# Substitutions in a nanobody designed against a DUF6683 family protein

The target was a DUF6683 family protein from Halomonas desiderata.

Target sequence: MASQFDELLRYNQMDPTDLADALTAYTVVMWLVANDRLDGQSDPARLKAVSEQIGPQFRAAPELRSLSPEQRAAEYERVAAMSLYGIAAYTAFEQKGDRSAKAELQAAAQESMQRVGWDLAALDITHRGFKPRR

Starting nanobody, numbered sequentially rather than by an antibody scheme: QVQLQESGGGSVQPGGSLTLSCAASGYTDNIIVMGWFRQAPGKENEGVAAIIVLGGDTTYADSVKGRFTISRDNAKDTVYLRMNSLKPEDTAIYYCASYDLGLDPGRIIKYWGQGTQVTVSS

All structures and effects on binding were predicted computationally, and none was checked by experiment.

## Trial 1: N30S and R107E

Binder Asn30 in CDR1 grazed target Gln4, while binder Arg107 in CDR3 had no consistent partner. The modelled interaction became much weaker, and the starting design remained the current lead. The variant could not be placed reliably, so contacts offered no explanation.

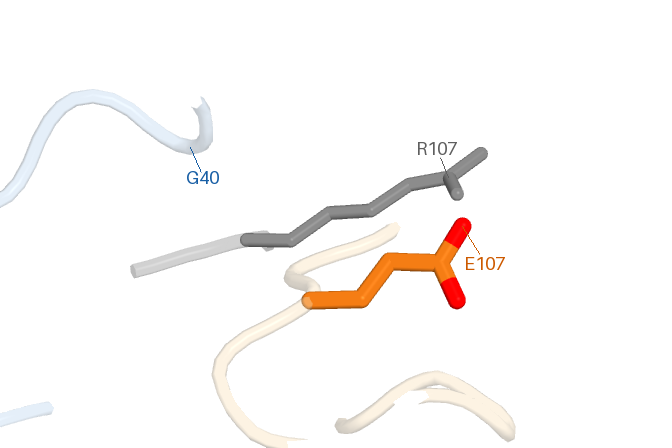
R107E near target Gly40, overlaid on the earlier pose, with the old side chain gray, the new one orange and the target blue. Only one of the repeated predictions is pictured each time, with dashes for its possible hydrogen bonds; the description keeps to bonds found in a majority of the models.

## Trial 2: V33A and I52L

Binder Val33 in CDR1 and Ile52 in CDR2 both rested on target Ala88 and Ala92, and the isoleucine also reached target Tyr85 and Ala89. The pair greatly weakened the modelled interaction and was discarded. No dependable pose emerged. This alanine-rich helical face may require closely matched side-chain shapes.

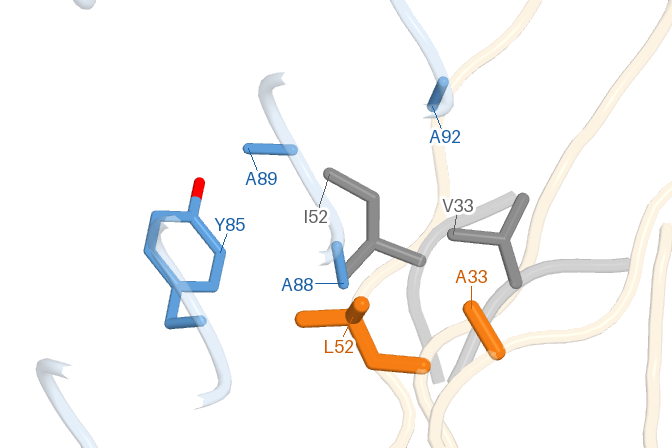
I52L and V33A beside target Tyr85, Ala88, Ala89 and Ala92.

## Trial 3: I32Y and R107Q

Binder Ile32 in CDR1 lay against target Ile87 and Ala88, whereas binder Arg107 lacked a stable contact. The result was a far weaker modelled interaction, and neither substitution was kept. The binding orientation was uncertain, and this trial could not separate the two effects.

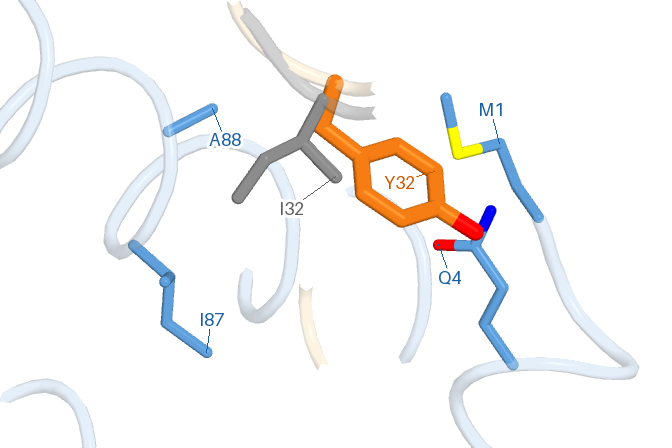
I32Y overlaid on the earlier pose, with target Met1, Gln4, Ile87 and Ala88.

## Trial 4: I32Y

Binder Ile32, which contacted target Ile87 and Ala88, was replaced alone. The modelled interaction again weakened sharply, leaving the current lead in place. No reliable pose was found. Tyrosine was therefore sufficient for a large loss, perhaps because its ring was too bulky against the helix.

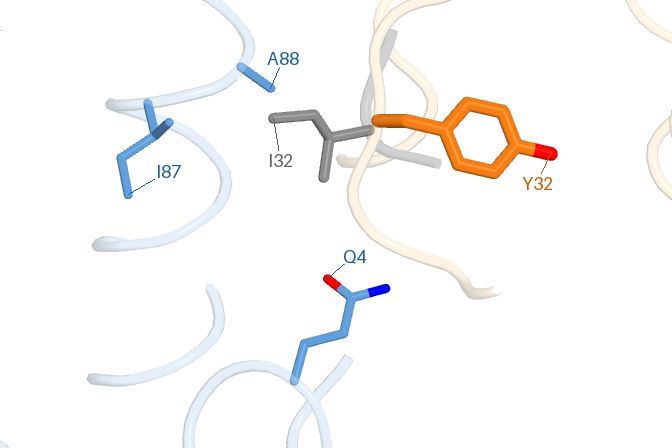
I32Y superimposed on the earlier pose beside target Gln4, Ile87 and Ala88.

## Trial 5: P105I

Binder Pro105 in CDR3 touched target Leu8 and Leu47. The substitution made the modelled interaction much stronger, and the variant became the current lead. Ile105 retained both contacts, reached target Asn12 and formed a backbone hydrogen bond to target Ser42. Binder Ala49 also gained a backbone hydrogen bond to target Lys96. Isoleucine probably filled the leucine-lined site better, and unlike proline it has a backbone NH available for bonding.

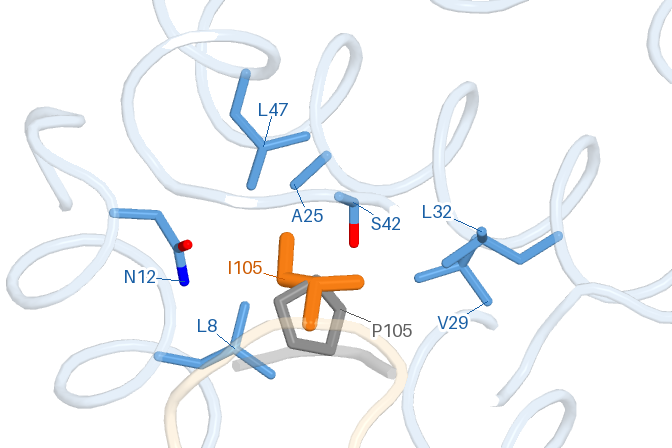
P105I among target Leu8, Asn12, Ser42 and Leu47.

## Trial 6: I32V and L103I

Binder Ile32 contacted target Ile87 and Ala88. In CDR3, Leu103 lay against target Glu7 and Tyr11, its backbone bonded to target Asn12. A large drop in the modelled interaction ruled out this pair. Val32 lost target Ile87, Ile103 lost target Glu7, and binder Tyr99 lost a hydrogen bond to target Gln95, although binder Ile108 now met target Ile87. Looser packing at either substituted position may have contributed.

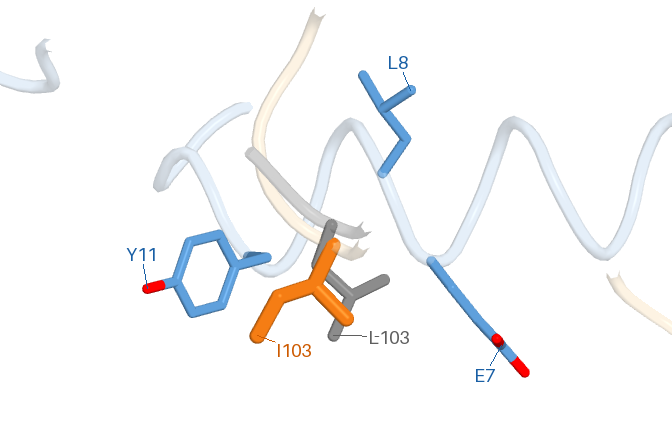
L103I beside target Glu7, Leu8 and Tyr11.

## Trial 7: L54F and I105H

Binder Leu54 in CDR2 touched target Ala81 and Tyr85, while binder Ile105 engaged target Leu8, Asn12, Ser42 and Leu47. The modelled interaction weakened, and the current lead was retained. Phe54 contacted target Met1 and Tyr85. His105 hydrogen-bonded to target Asn12 and Ser42 and touched Pro44 and Leu47, but left Leu8. The polar contacts may not have repaid the lost hydrophobic packing, though contacts also shifted elsewhere.

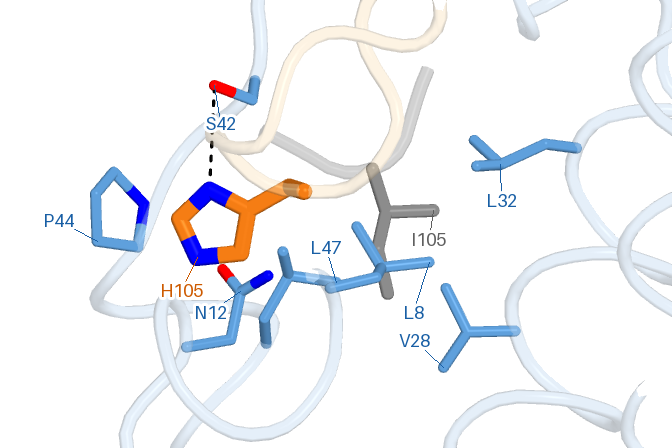
I105H with target Leu8, Asn12, Ser42, Pro44 and Leu47.

## Trial 8: I105S

This substitution changed only binder Ile105, whose side chain sat among target Leu8, Asn12 and Leu47. Serine gave a weaker modelled interaction and was not adopted. It merely brushed target Tyr11, and other losses included the contact of binder Leu101 with target Ile87. A small polar side chain probably left the hydrophobic site unfilled.

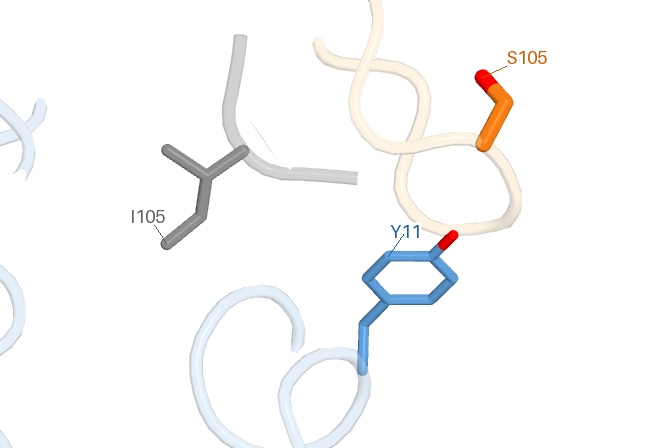
I105S near target Tyr11, with the old binder overlaid on the new pose.

## Trial 9: L54A

Binder Leu54 rested against target Ala81 and Tyr85. The modelled interaction was essentially unchanged, and leucine stayed. Ala54 touched target Met1 instead, while binder Ala50 gained target Ala92 and binder Ala49 lost its bond to target Lys96. The leucine contacts appeared to be dispensable or readily replaced.

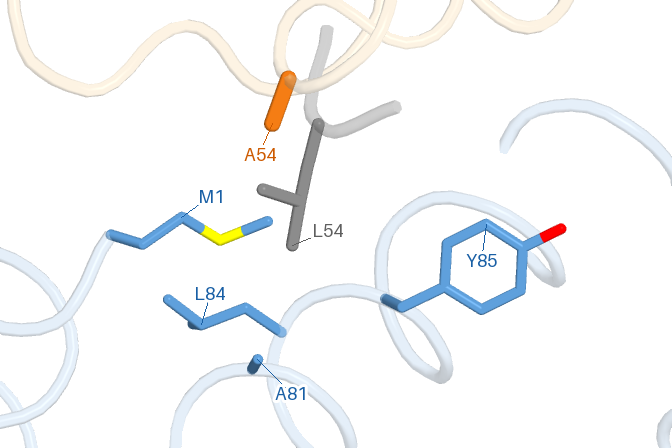
L54A with target Met1, Ala81, Leu84 and Tyr85.

## Trial 10: V33I and T59D

Binder Val33 contacted target Ala88 and Ala92. In CDR2, Thr59 touched target Ala92, Phe93 and Lys96 and hydrogen-bonded to target Asp98. The variant was set aside because its modelled interaction was far weaker. It had no trustworthy pose. Repulsion between the new aspartate and target Asp98 was a plausible cause, as was a poorer fit at binder position 33.

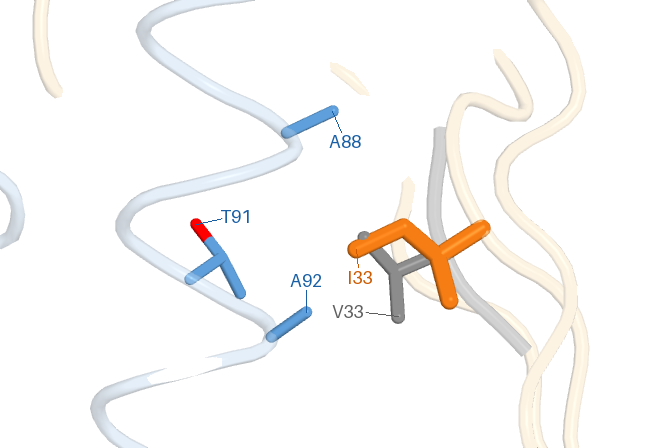
V33I beside target Ala88, Thr91 and Ala92.

## Trial 11: D104E and I108V

In CDR3, Asp104 touched and hydrogen-bonded to target Tyr11, while Ile108 only skimmed target Ile87 and Thr91. Together the substitutions strengthened the modelled interaction, and both entered the current lead. Glu104 stayed against target Tyr11 without the hydrogen bond, and the Val108 backbone bonded to target Asp39. Bonds from binder Ala49 and Tyr99 to target Lys96 and Gln95 disappeared. CDR3 may have settled better against the target loop, but neither substitution was tested alone.

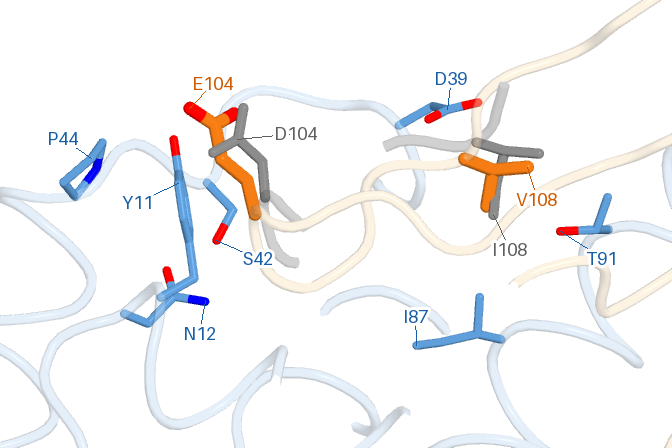
D104E and I108V with target Tyr11, Asp39, Ile87 and Thr91.

## Trial 12: G102P and L103N

Binder Gly102 in CDR3 lightly touched target Leu8, and binder Leu103 lay on target Tyr11 with a backbone bond to target Asn12. The modelled interaction lost strength, so the pair was dropped. Pro102 had no persistent contact, Asn103 kept both partners, and binder Leu101 lost target Leu84. Proline may have constrained the loop unfavorably, or asparagine may have covered the tyrosine ring less well.

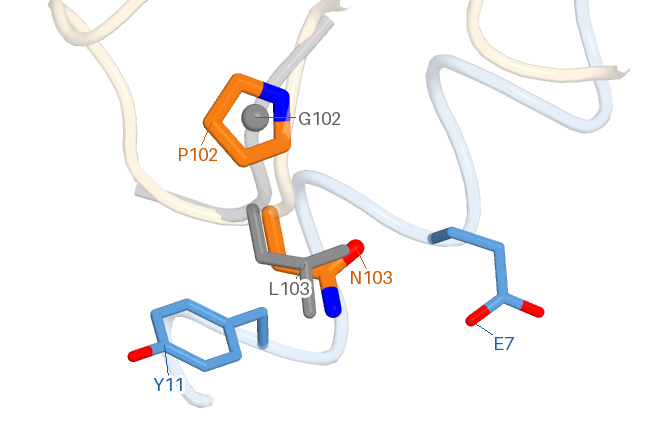
L103N and G102P near target Glu7 and Tyr11.

## Trial 13: I105T

Binder Ile105 now contacted target Leu8, Asn12, Ala25 and Leu47, with a backbone bond to target Ser42. With threonine the modelled interaction was much weaker, and isoleucine was retained. Of these contacts only the backbone bond survived, and binder Leu101 lost target Leu84. Both side chains are beta-branched, which suggested that the site needed hydrophobic bulk rather than branching alone.

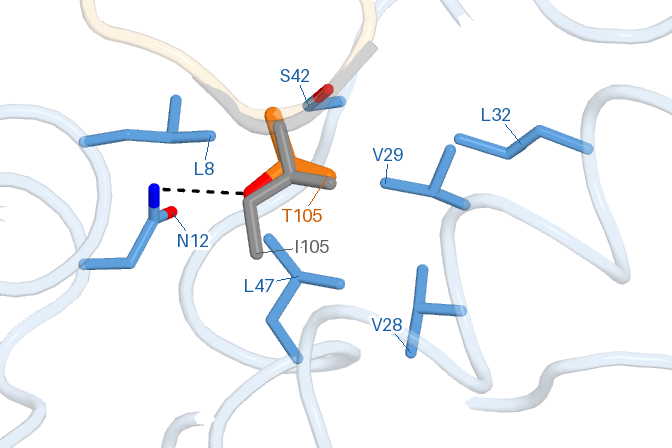
I105T among target Leu8, Asn12, Ser42 and Leu47.

## Trial 14: D29E and V108A

Binder Asp29 in CDR1 and Val108 in CDR3 made backbone hydrogen bonds to target Gln4 and Asp39, respectively. The changes weakened the modelled interaction and were not carried forward. Glu29 preserved its bond, whereas Ala108 lost its own and only grazed target Thr91. Valine may have helped position the backbone, although an effect of D29E could not be excluded.

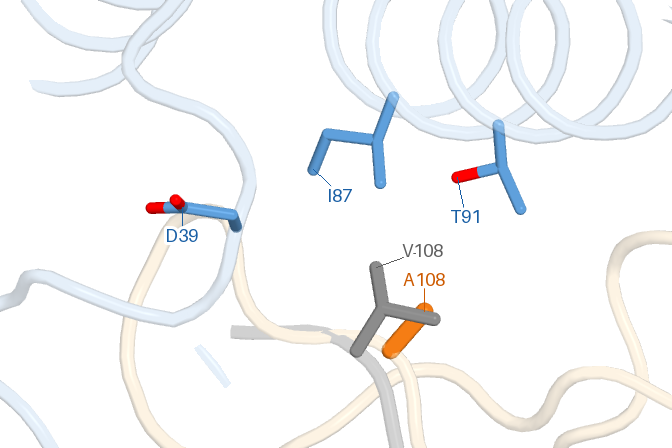
V108A with target Asp39, Ile87 and Thr91.

## Trial 15: Y99V and L103Y

In CDR3, Tyr99 touched target Thr91 and Gln95, and Leu103 engaged target Tyr11 and Asn12. The modelled interaction grew stronger, making this variant the current lead. Val99 kept only target Thr91, while Tyr103 preserved both of leucine's contacts. Binder Lys110 gained a salt bridge to target Asp39, and binder Ile52 and Arg107 reached target Phe93 and Ser42, respectively, though binder Ile32 lost target Ile87. Aromatic packing on target Tyr11, a repositioned CDR3, or both could have produced the gain.

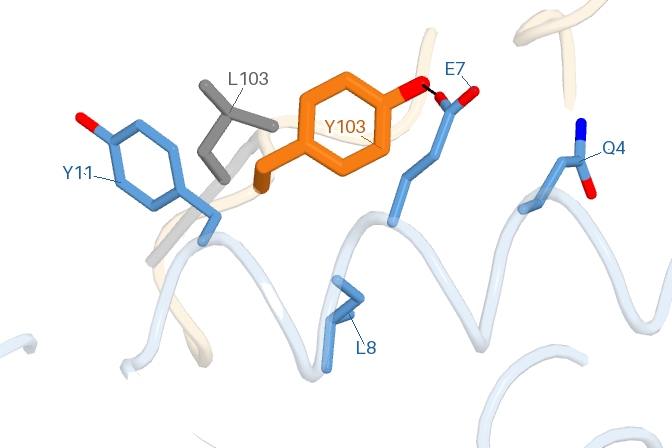
L103Y beside target Gln4, Glu7, Leu8 and Tyr11.

## Trial 16: Y27K and G106P

Binder Tyr27 in CDR1 made marginal contact with target Glu7, and Gly106 in CDR3 shared a main-chain hydrogen bond with target Asp39. A weaker modelled interaction followed, and the current lead stood. Lys27 had no lasting contact. Pro106 touched target Leu32, Leu38 and Ser42, but the main-chain bond and the salt bridge from binder Lys110 were lost. Proline's rigidity and missing NH may have disrupted the pairing of the two loops.

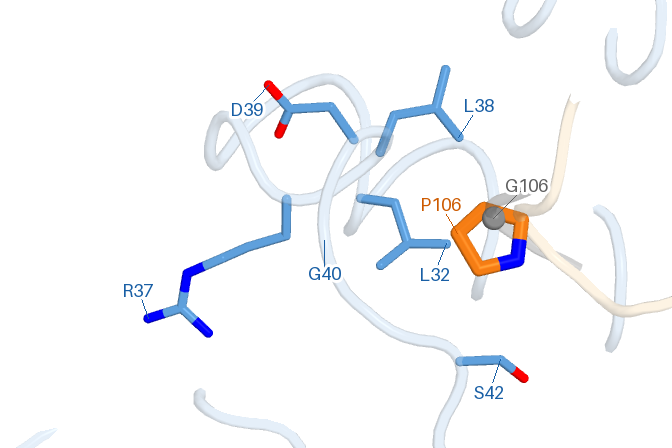
G106P with target Leu32, Leu38, Asp39 and Ser42.

## Final design and target preferences

The best design came from trial 15 and carried Y99V, L103Y, D104E, P105I and I108V. Its modelled interaction was much stronger than that of the starting nanobody, and its interface was predicted with confidence.

Final sequence: QVQLQESGGGSVQPGGSLTLSCAASGYTDNIIVMGWFRQAPGKENEGVAAIIVLGGDTTYADSVKGRFTISRDNAKDTVYLRMNSLKPEDTAIYYCASVDLGYEIGRVIKYWGQGTQVTVSS

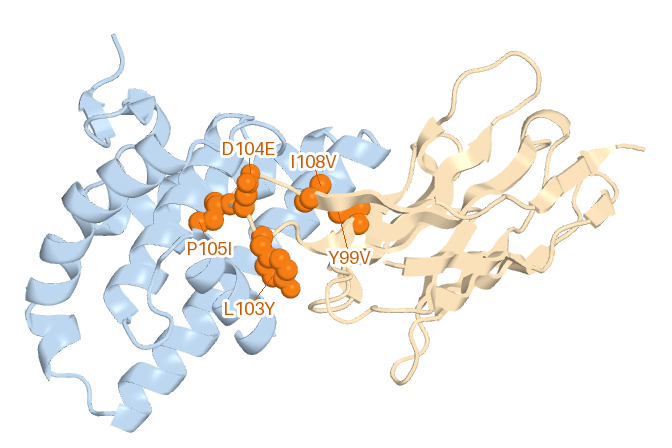
The final complex, with the target pale blue, the binder pale orange and side chains differing from the start as orange spheres.

The predictions most clearly favored a bulky aliphatic residue at binder position 105, where isoleucine met target Leu8, Asn12, Ala25 and Leu47. Proline, serine and threonine all fared worse, as did a pair containing histidine. Elsewhere in CDR3, they favored Tyr103 and Glu104 against target Tyr11, Val99 against target Thr91, and Gly106, Val108 and Lys110 around target Asp39. These preferences rested on paired substitutions or on contacts alone.

On the target helix bearing Ala88 and Ala92, the predictions favored keeping the compact, branched binder residues Ile32, Val33 and Ile52, with Thr59 hydrogen-bonded to target Asp98. Binder position 54 tolerated alanine. The models argued directly against tyrosine at binder position 32 and, through paired changes, for caution with reshaping positions 33 and 52, adding an acid at 59, or placing proline at 102 or 106.